Single edits to a minibinder against superoxide dismutase

Target, superoxide dismutase: MLLDRRAMLILTGAAATATVMSGRAFAAAPFEQPRLPYDEDALAPTISARTVRLHYGKHHKGYFEKLNQLVDNTPYAALSLEEVIRKAKNDGDQAIFNNAGQAWNHNFYWQQFKAGPAGPQGALLQAIERDFGGLDGLKDKMVAESEKVFGTGWVWLVRDGEKLAILSLQDAGNPIGERKTPVVGIDVWEHAYYLDYENRRSDHVRATLSDRVNWQFASEQFSA

Starting binder, 64 residues: LRGMTRREREQEIIRILKEVVIDLYEDDDIDNDEDAELFKLLRNEKIDETIELLRRVFERAARR

In silico complex, binder last:
Amino acid sequence: MLLDRRAMLILTGAAATATVMSGRAFAAAPFEQPRLPYDEDALAPTISARTVRLHYGKHHKGYFEKLNQLVDNTPYAALSLEEVIRKAKNDGDQAIFNNAGQAWNHNFYWQQFKAGPAGPQGALLQAIERDFGGLDGLKDKMVAESEKVFGTGWVWLVRDGEKLAILSLQDAGNPIGERKTPVVGIDVWEHAYYLDYENRRSDHVRATLSDRVNWQFASEQFSA
Amino acid sequence: LRGMTRREREQEIIRILKEVVIDLYEDDDIDNDEDAELFKLLRNEKIDETIELLRRVFERAARR
């Protein structure tokens, strides 16, 4: 039957094409997870080394891997991560938004830690005093707002124009999709806290704000 | 232990299942999507559905 000979020629050509495309795709993965800026145990005991190893090494990595799969052969592959978030939100592409959003959220998350002795400074300190009555008032409000996240999500301190605001956002929600400037972001997905705090989300949020947030970094983000 | 209410026993089962999901995830027995779905089921206290999905994970592992 002549069909088998034609099918073999088509399959051979398709296999050669797929091999070349696969090689180029592997060499050109558009989004790369940043390196962790410190050792896995640097945030202990507030965020344990086991949590960082899973959270950075598997959850965060997985969002990049899935994002790269989803954007392959689409216009999204040529965009920056922030442009992907905005475009996917506008296009209603929930899968791309979720994976790009979580990839970006965790990029920010790991950069904001390893607290020094300094608290907020300059314009950020003034805004915290004006809008929250001081750092303890901000922490109390962030904890309260984190409790409003049903299921999974994030609580964000953002700059909105000249003012600070707190956003309680579901799932992959972030300031980039909301067109606000990120200042601090606390992950309240169970993968962020369950190993260390079980169901005590509020303890996770308070301890992280008190012991691990780098307020110099946050002050720089506020002025960006 | 024997003094636990039904509600307390269900919460302990859910806690144990969450630890099982974390261990499976750490060992690469489930992927990110399966981890998220199992935690969603457990957050909503869907114990039977969690056990059914876990059964499929273990059946997959047994075929390897």
């Amino acid at each position: 039957m002549l069909l088998d000979r034609r099918a073999m020629l088509i399959l051979t050509g398709a296999a050669a094409t797929a091999t070349v495309m696969s090689g180029r795709a592997f060499a050109a993965a558009p989004f790369e997870q940043p390196r962790l800026p410190y050792d896995e145990d640097a945030l202990a005991p507030t965020i344990s080394a086991r949590t960082v190893r899973l959270h950075y090494g598997k959850h965060h990595k997985g969002y990049f891997e899935k994002l790269n799969q989803l954007v392959d052969n689409t216009p999204y592959a040529a965009l920056s991560l922030e442009e992907v978030i905005r475009k996917a939100k506008n296009d209603g592409d929930q899968a791309i938004f979720n994976n790009a959003g979580q990839a970006w959220n965790h990029n920010f998350y790991w950069q904001q830690f390893k607290a020094g002795p300094a608290g907020p400074q300059g314009a950020l300190l003034q805004a915290i005093e004006r809008d929250f009555g001081g750092l303890d008032g901000l922490k109390d409000k962030m904890v309260a707002e984190s409790e409003k996240v049903f299921g999974t999500g994030w609580v964000w301190l953002v700059r909105d124009g000249e003012k600070l605001a707190i956003l309680s956002l579901q799932d992959a929600g972030n300031p980039i999709g909301e067109r606000k400037t990120p200042v601090v972001g606390i992950d309240v997905w169970e993968h962020a806290y369950y190993l260390d705090y079980e169901n005590r989300r509020s303890d996770h949020v308070r301890a992280t704000l008190s012991d691990r947030v780098n307020w110099q970094f946050a002050s720089e983000q506020f002025s960006a | 232990l024997r003094g636990m209410t039904r509600r307390e026993r269900e919460q302990e089962i859910i806690r144990i299942l969450k630890e099982v999901v974390i261990d499976l995830y750490e060992d690469d027995d489930i992927d990110n999507d399966e981890d998220a779905e199992l935690f969603k089921l457990l957050r909503n206290e869907k114990i039977d559905e969690t056990i059914e999905l876990l059964r499929r994970v273990f059946e997959r592992a047994a075929r390897r």

The site on the target has two main parts. One is a helical stretch rich in basic side chains, made up of Arg50, Leu54, Lys58, His59, Gly62, Tyr63 and Lys66. The other mixes aromatic and acidic residues and includes Trp189, Glu190, His191, Tyr194, Leu195, Glu198 and Asn199. Gly151 and Thr152, in a loop, complete the site. The binder meets this surface with its first two helices and the loop between them. All structures and effects on binding described here come from computation, not from experiment. Each mutant is made from, and compared with, the best design so far, called the incumbent.

In the Y25D mutant, the binder's predicted hold on the target is far weaker, so the starting design remains the incumbent. Tyr25, in binder helix 1, lies against target Lys58 and His59 and forms hydrogen bonds with both. With aspartate there, the binder cannot be placed reliably, so there are no new contacts to compare. The edit both removes a ring and adds a charge, and one possibility is that a short carboxylate is costly to shield from water at this spot.

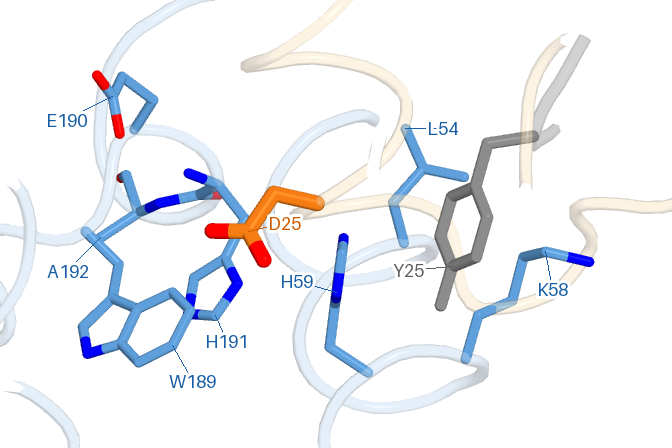
Y25D laid onto the earlier design's pose near target Leu54, Lys58, His59 and Glu190, with the old side chain in gray, the new one in orange and target residues in blue. Throughout, dashed lines are the polar contacts of just the one model drawn; some don't hold up in repeat predictions, and the text doesn't count them.

Bearing the N32S edit, the binder is predicted to bind much less strongly, and the edit is dropped. Asn32, in binder helix 2, forms a hydrogen bond with the backbone of target His59. The serine mutant has no dependable bound structure. Serine is also polar, but it is shorter and may be unable to reach a backbone partner, which has little freedom to move toward it.

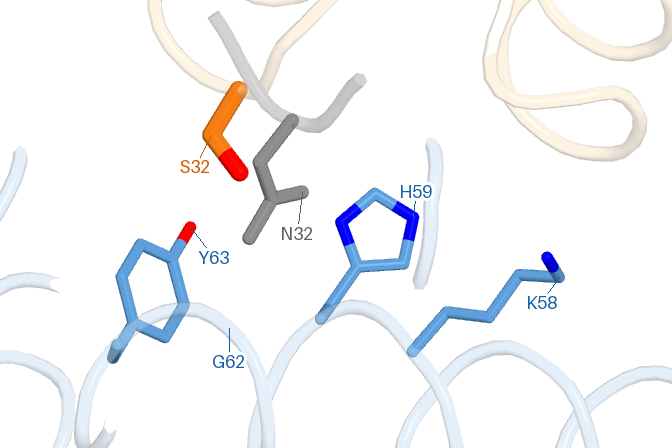
N32S beside target Lys58, His59, Gly62 and Tyr63.

Once D29K is made, the incumbent is outperformed in predicted binding, and this mutant takes its place. Position 29 lies in the binder's loop, where neither aspartate nor lysine keeps a lasting contact with the target, although the binder shifts its position after the edit. The contacts do not explain the gain. Reversing one charge in a very acidic stretch of the binder might ease repulsion within the loop.

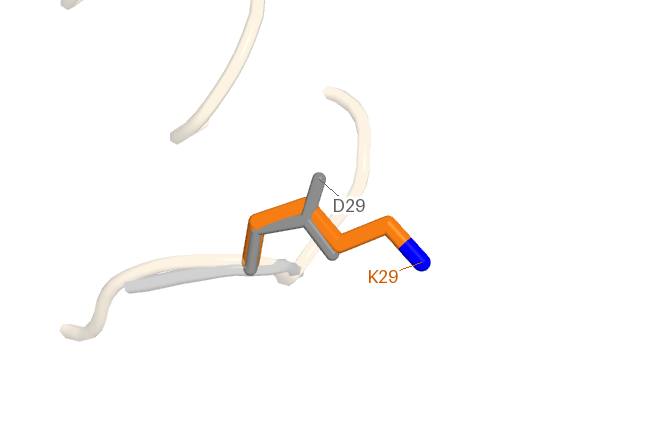
D29K, with no target residue near enough to be drawn.

The modelled interaction between the target and the N32Y mutant suffers greatly, so the binder keeps Asn32. In place of the amide's bond to the target His59 backbone, the large ring rests on target Tyr63, Asn98, Gln102 and Trp189, and the binder moves. Binder Lys18 and Lys40 gain salt bridges to target Glu190 and Asp171, respectively, and binder Ala36 meets target Trp189. However, binder Tyr25 loses its hydrogen bonds to target His59, and binder Arg43 its bridge to target Glu190. Since a smaller and a larger residue both do badly, asparagine's length and bonding geometry probably suit this position.

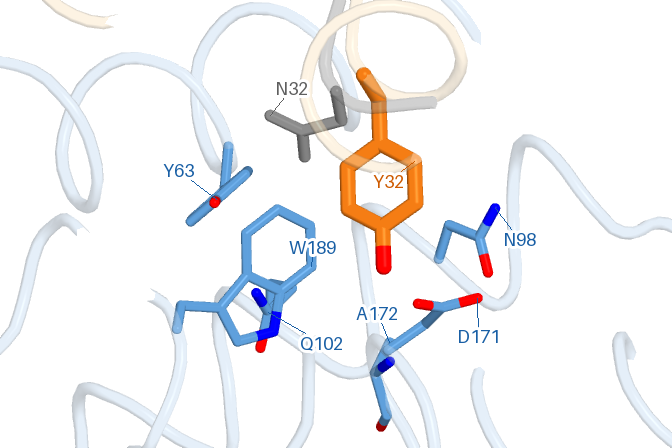
N32Y, with the old binder laid onto the new pose, among target Tyr63, Asn98, Gln102 and Trp189.

With E26N, the binder is expected to bind far less tightly, and the incumbent stands. Glu26, in binder helix 1, forms a salt bridge with target Arg50 and leans on target Leu54. Asparagine makes only a backbone hydrogen bond to target Lys58. The binder shifts, so that its Asp23 also parts from target Arg50, while its Asn32 gains contacts with target His59 and Tyr63 and its Ala36 with target Trp189. Glutamate's charge and reach both seem useful against this basic helix.

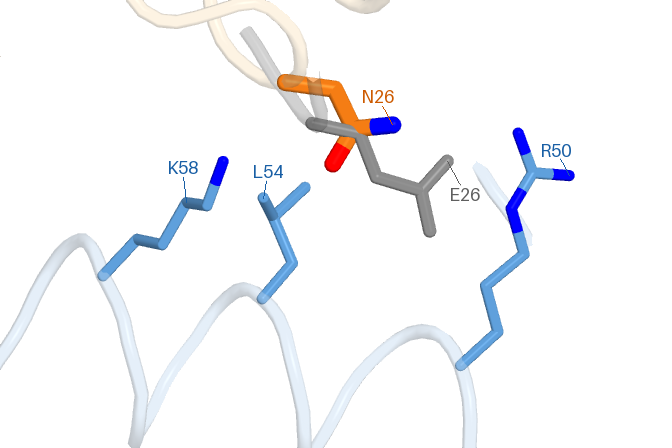
E26N beside target Arg50, Leu54 and Lys58.

In the K18E mutant, the computed hold on the target is much weaker, and the edit is not kept. Lys18, in binder helix 1, lies against target Tyr194. Glutamate preserves that contact and adds a hydrogen bond to the same tyrosine, but the binder moves, with the same gains and loss elsewhere as in E26N. A likely cause is the extra negative charge facing a part of the target that already carries Glu190 and Glu198.

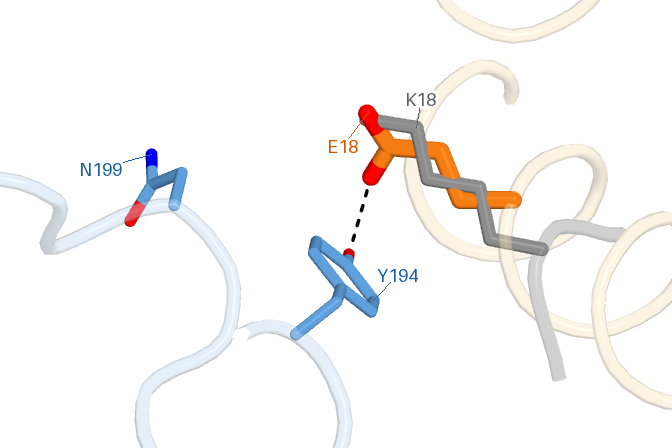
K18E beside target Tyr194 and Asn199.

Bearing E19Y, the binder is predicted to bind more strongly, and this mutant becomes the incumbent. Glu19, in binder helix 1, sits close to the like charge of target Glu198. Tyrosine instead forms a hydrogen bond with that glutamate and settles against target Tyr194, Leu195 and Glu198. Binder Arg15 also gains a salt bridge to target Glu198, and binder Asn32 a further hydrogen bond to target His59. The benefit plausibly comes from removing a repulsion and adding a ring that covers nonpolar surface while its hydroxyl serves the acid.

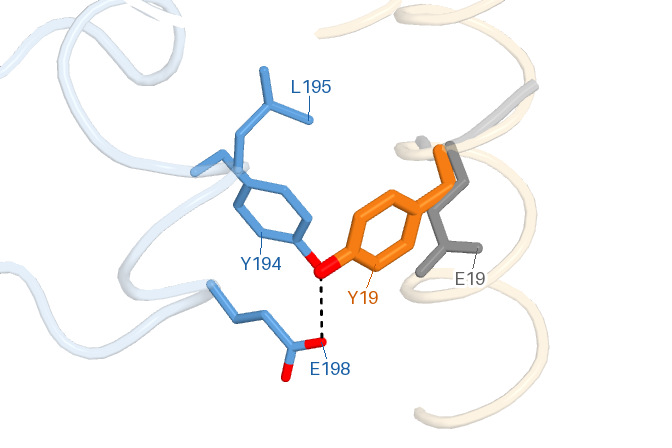
E19Y beside target Tyr194, Leu195 and Glu198.

If D35L is made, the incumbent remains the better binder by prediction, so the aspartate stays. At position 35, in binder helix 2, both aspartate and leucine only graze target His59. Binder Phe39 gains a contact with target Tyr194, which does not account for the decline. Leucine may simply be poorly suited to a spot where it finds so little surface to cover.

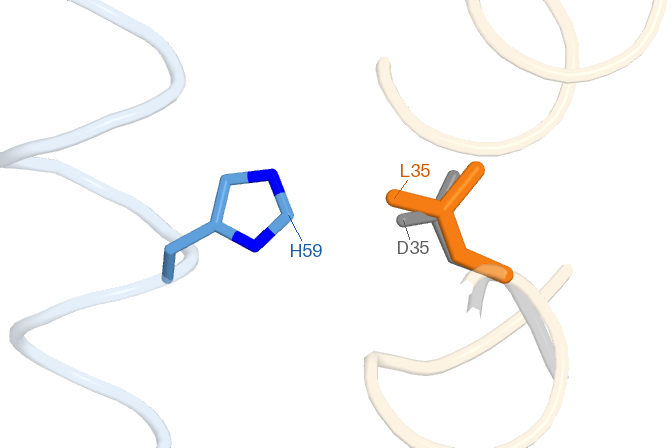
D35L beside target His59.

The predicted interaction between the target and the Y25V mutant benefits, and the edit joins D29K+E19Y in the incumbent. Valine gives up the hydrogen bonds of binder Tyr25 but still sits against target Lys58 and His59. Binder Asn32 now nestles against target His59 and Tyr63, and binder Asp35 against target His59, suggesting that a smaller side chain lets helix 2 fit more closely. The ring is evidently dispensable, which points to aspartate's charge as the likelier trouble in Y25D.

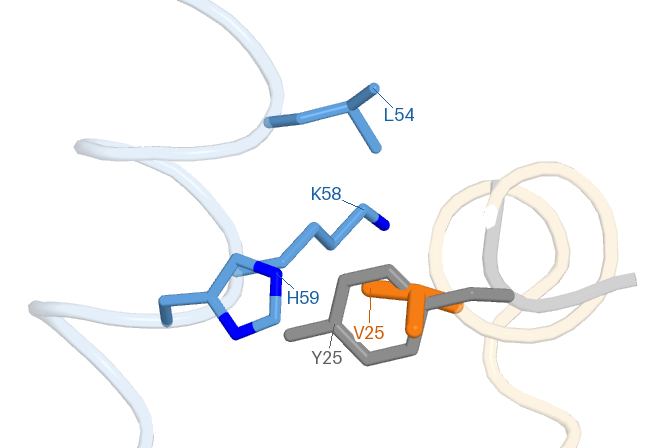
Y25V beside target Leu54, Lys58 and His59.

With V25S, the modelled binder appears to bind about as tightly, and the incumbent keeps Val25. Serine only brushes target Leu54, Lys58 and His59, whereas valine rests on the last two. Binder Asp28 draws against target Lys58, perhaps making up the difference. A small, uncharged polar residue thus seems acceptable at position 25.

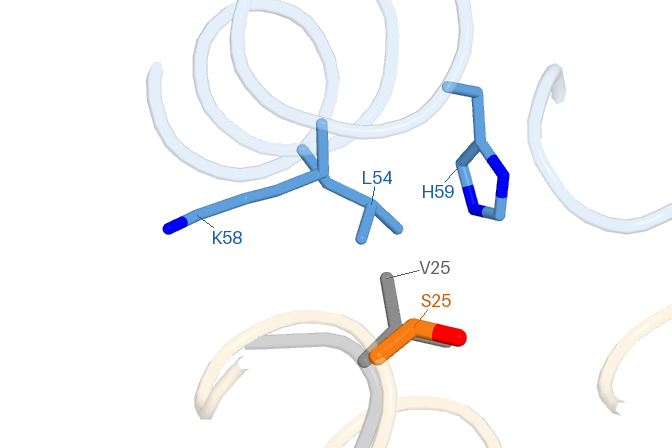
V25S beside target Leu54, Lys58 and His59.

In the D35Q mutant, the predicted hold on the target is essentially unchanged, and the incumbent stays. Glutamine lies against target His59 just as binder Asp35 now does. Taken with D35L, which is made in the Tyr25 background, this suggests that the position prefers a polar side chain but has no need of a negative charge.

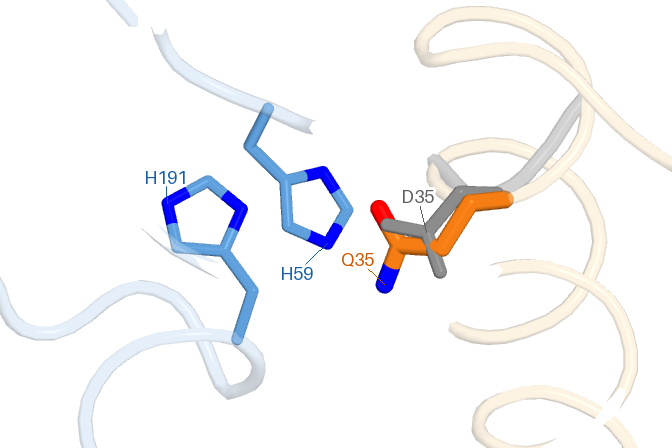
D35Q beside target His59 and His191.

Bearing D23F, the binder binds with about the same computed strength, and the edit is not carried forward. Asp23, in binder helix 1, forms a salt bridge with target Arg50, which phenylalanine hardly reaches. Target Leu54 loses its contact with binder Glu26 but gains binder Ile22 and Val25. Either this bridge contributes little, with binder Glu26 also paired to the arginine, or the new nonpolar contacts offset its loss.

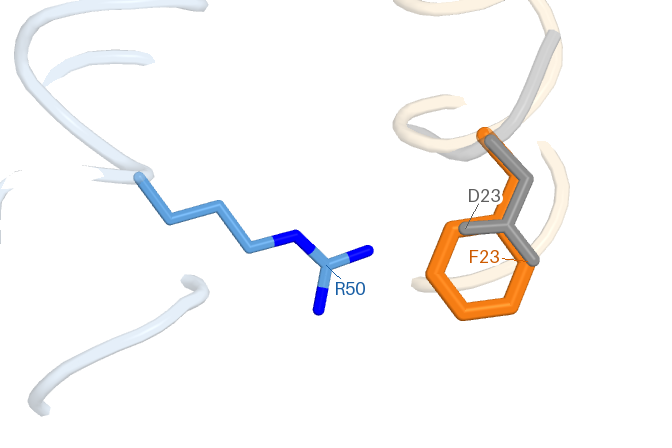
D23F beside target Arg50.

When I22V is made, the incumbent is roughly matched in predicted binding and keeps its place. Ile22, in binder helix 1, touches target Tyr194 and Leu195. Valine, one carbon smaller, retains only the leucine contact. The extra reach seems to matter little, at least while a branched nonpolar side chain remains.

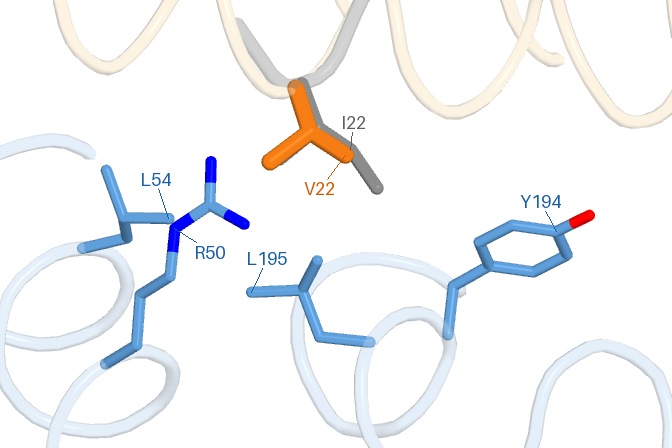
I22V among target Arg50, Leu54, Tyr194 and Leu195.

The computed interaction between the target and the D28L mutant suffers, and the edit is set aside. Asp28, in the binder's loop, forms a salt bridge with target Lys58, whereas leucine finds no stable partner. Binder Val25 also loses touch with target His59, and binder Glu26 loses its bridge to target Arg50. The aspartate may therefore help hold the end of helix 1 against the target's basic stretch.

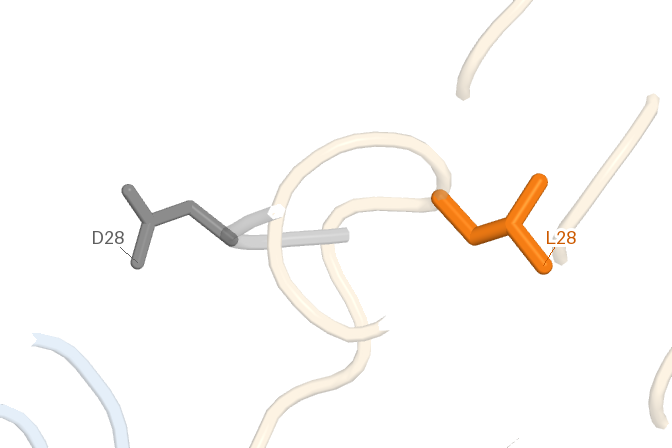
D28L, with the old binder laid onto the new pose and no target residue near enough to be drawn.

With R43N, the binder is predicted to bind about as tightly, so Arg43 is retained. This arginine, in binder helix 2, lies against target Gly151 and Glu190 and forms a salt bridge with the latter. Asparagine keeps the glycine contact and offers the glutamate a hydrogen bond. Binder Lys18 trades its hydrogen bond with target Asn199 for a bridge to target Glu190, binder Asp33 pairs with target Lys66, and binder Val25 reaches target Leu54. These rearrangements may compensate for the lost charge.

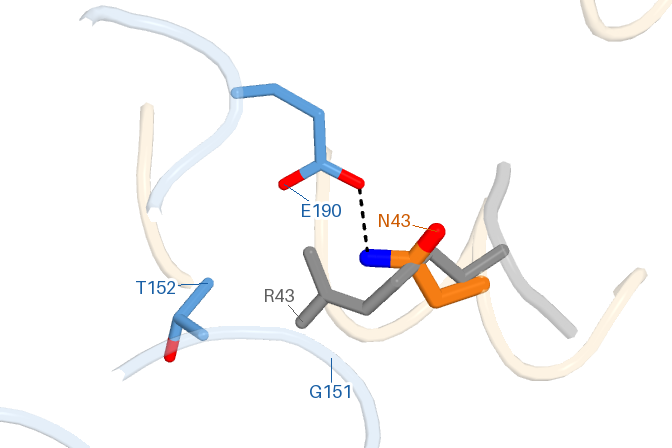
R43N beside target Gly151, Thr152 and Glu190.

The best design overall is D29K+E19Y+Y25V, which has a confidently modelled interface and is predicted to bind far better than the start: LRGMTRREREQEIIRILKYVVIDLVEDDKIDNDEDAELFKLLRNEKIDETIELLRRVFERAARR

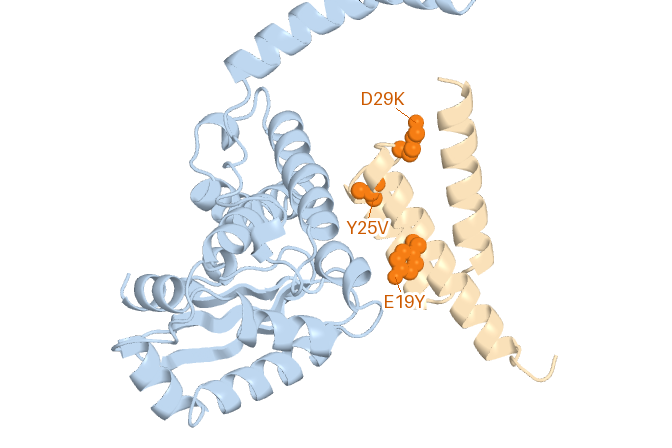
The whole final complex, with the target in pale blue, the binder in pale orange and the side chains of D29K+E19Y+Y25V as orange spheres.

Against the target's basic helix, the predictions favor acidic binder residues at positions 26 and 28, paired with target Arg50 and Lys58, and asparagine at 32 to bond with target His59. Binder position 25 does best with a small, uncharged side chain, valine or serine, and position 35 with a polar one. Lysine is preferred to aspartate at binder position 29, for reasons the contacts leave open.

Against target Tyr194, Leu195 and Glu198, the predictions favor binder Lys18, Tyr19 and a branched nonpolar residue at 22. The salt bridges of binder Asp23 and Arg43 each appear replaceable. The choices to avoid in the binder are acids at 18, 19 or 25, serine or tyrosine at 32, leucine at 35, and loss of the acid at 26 or 28.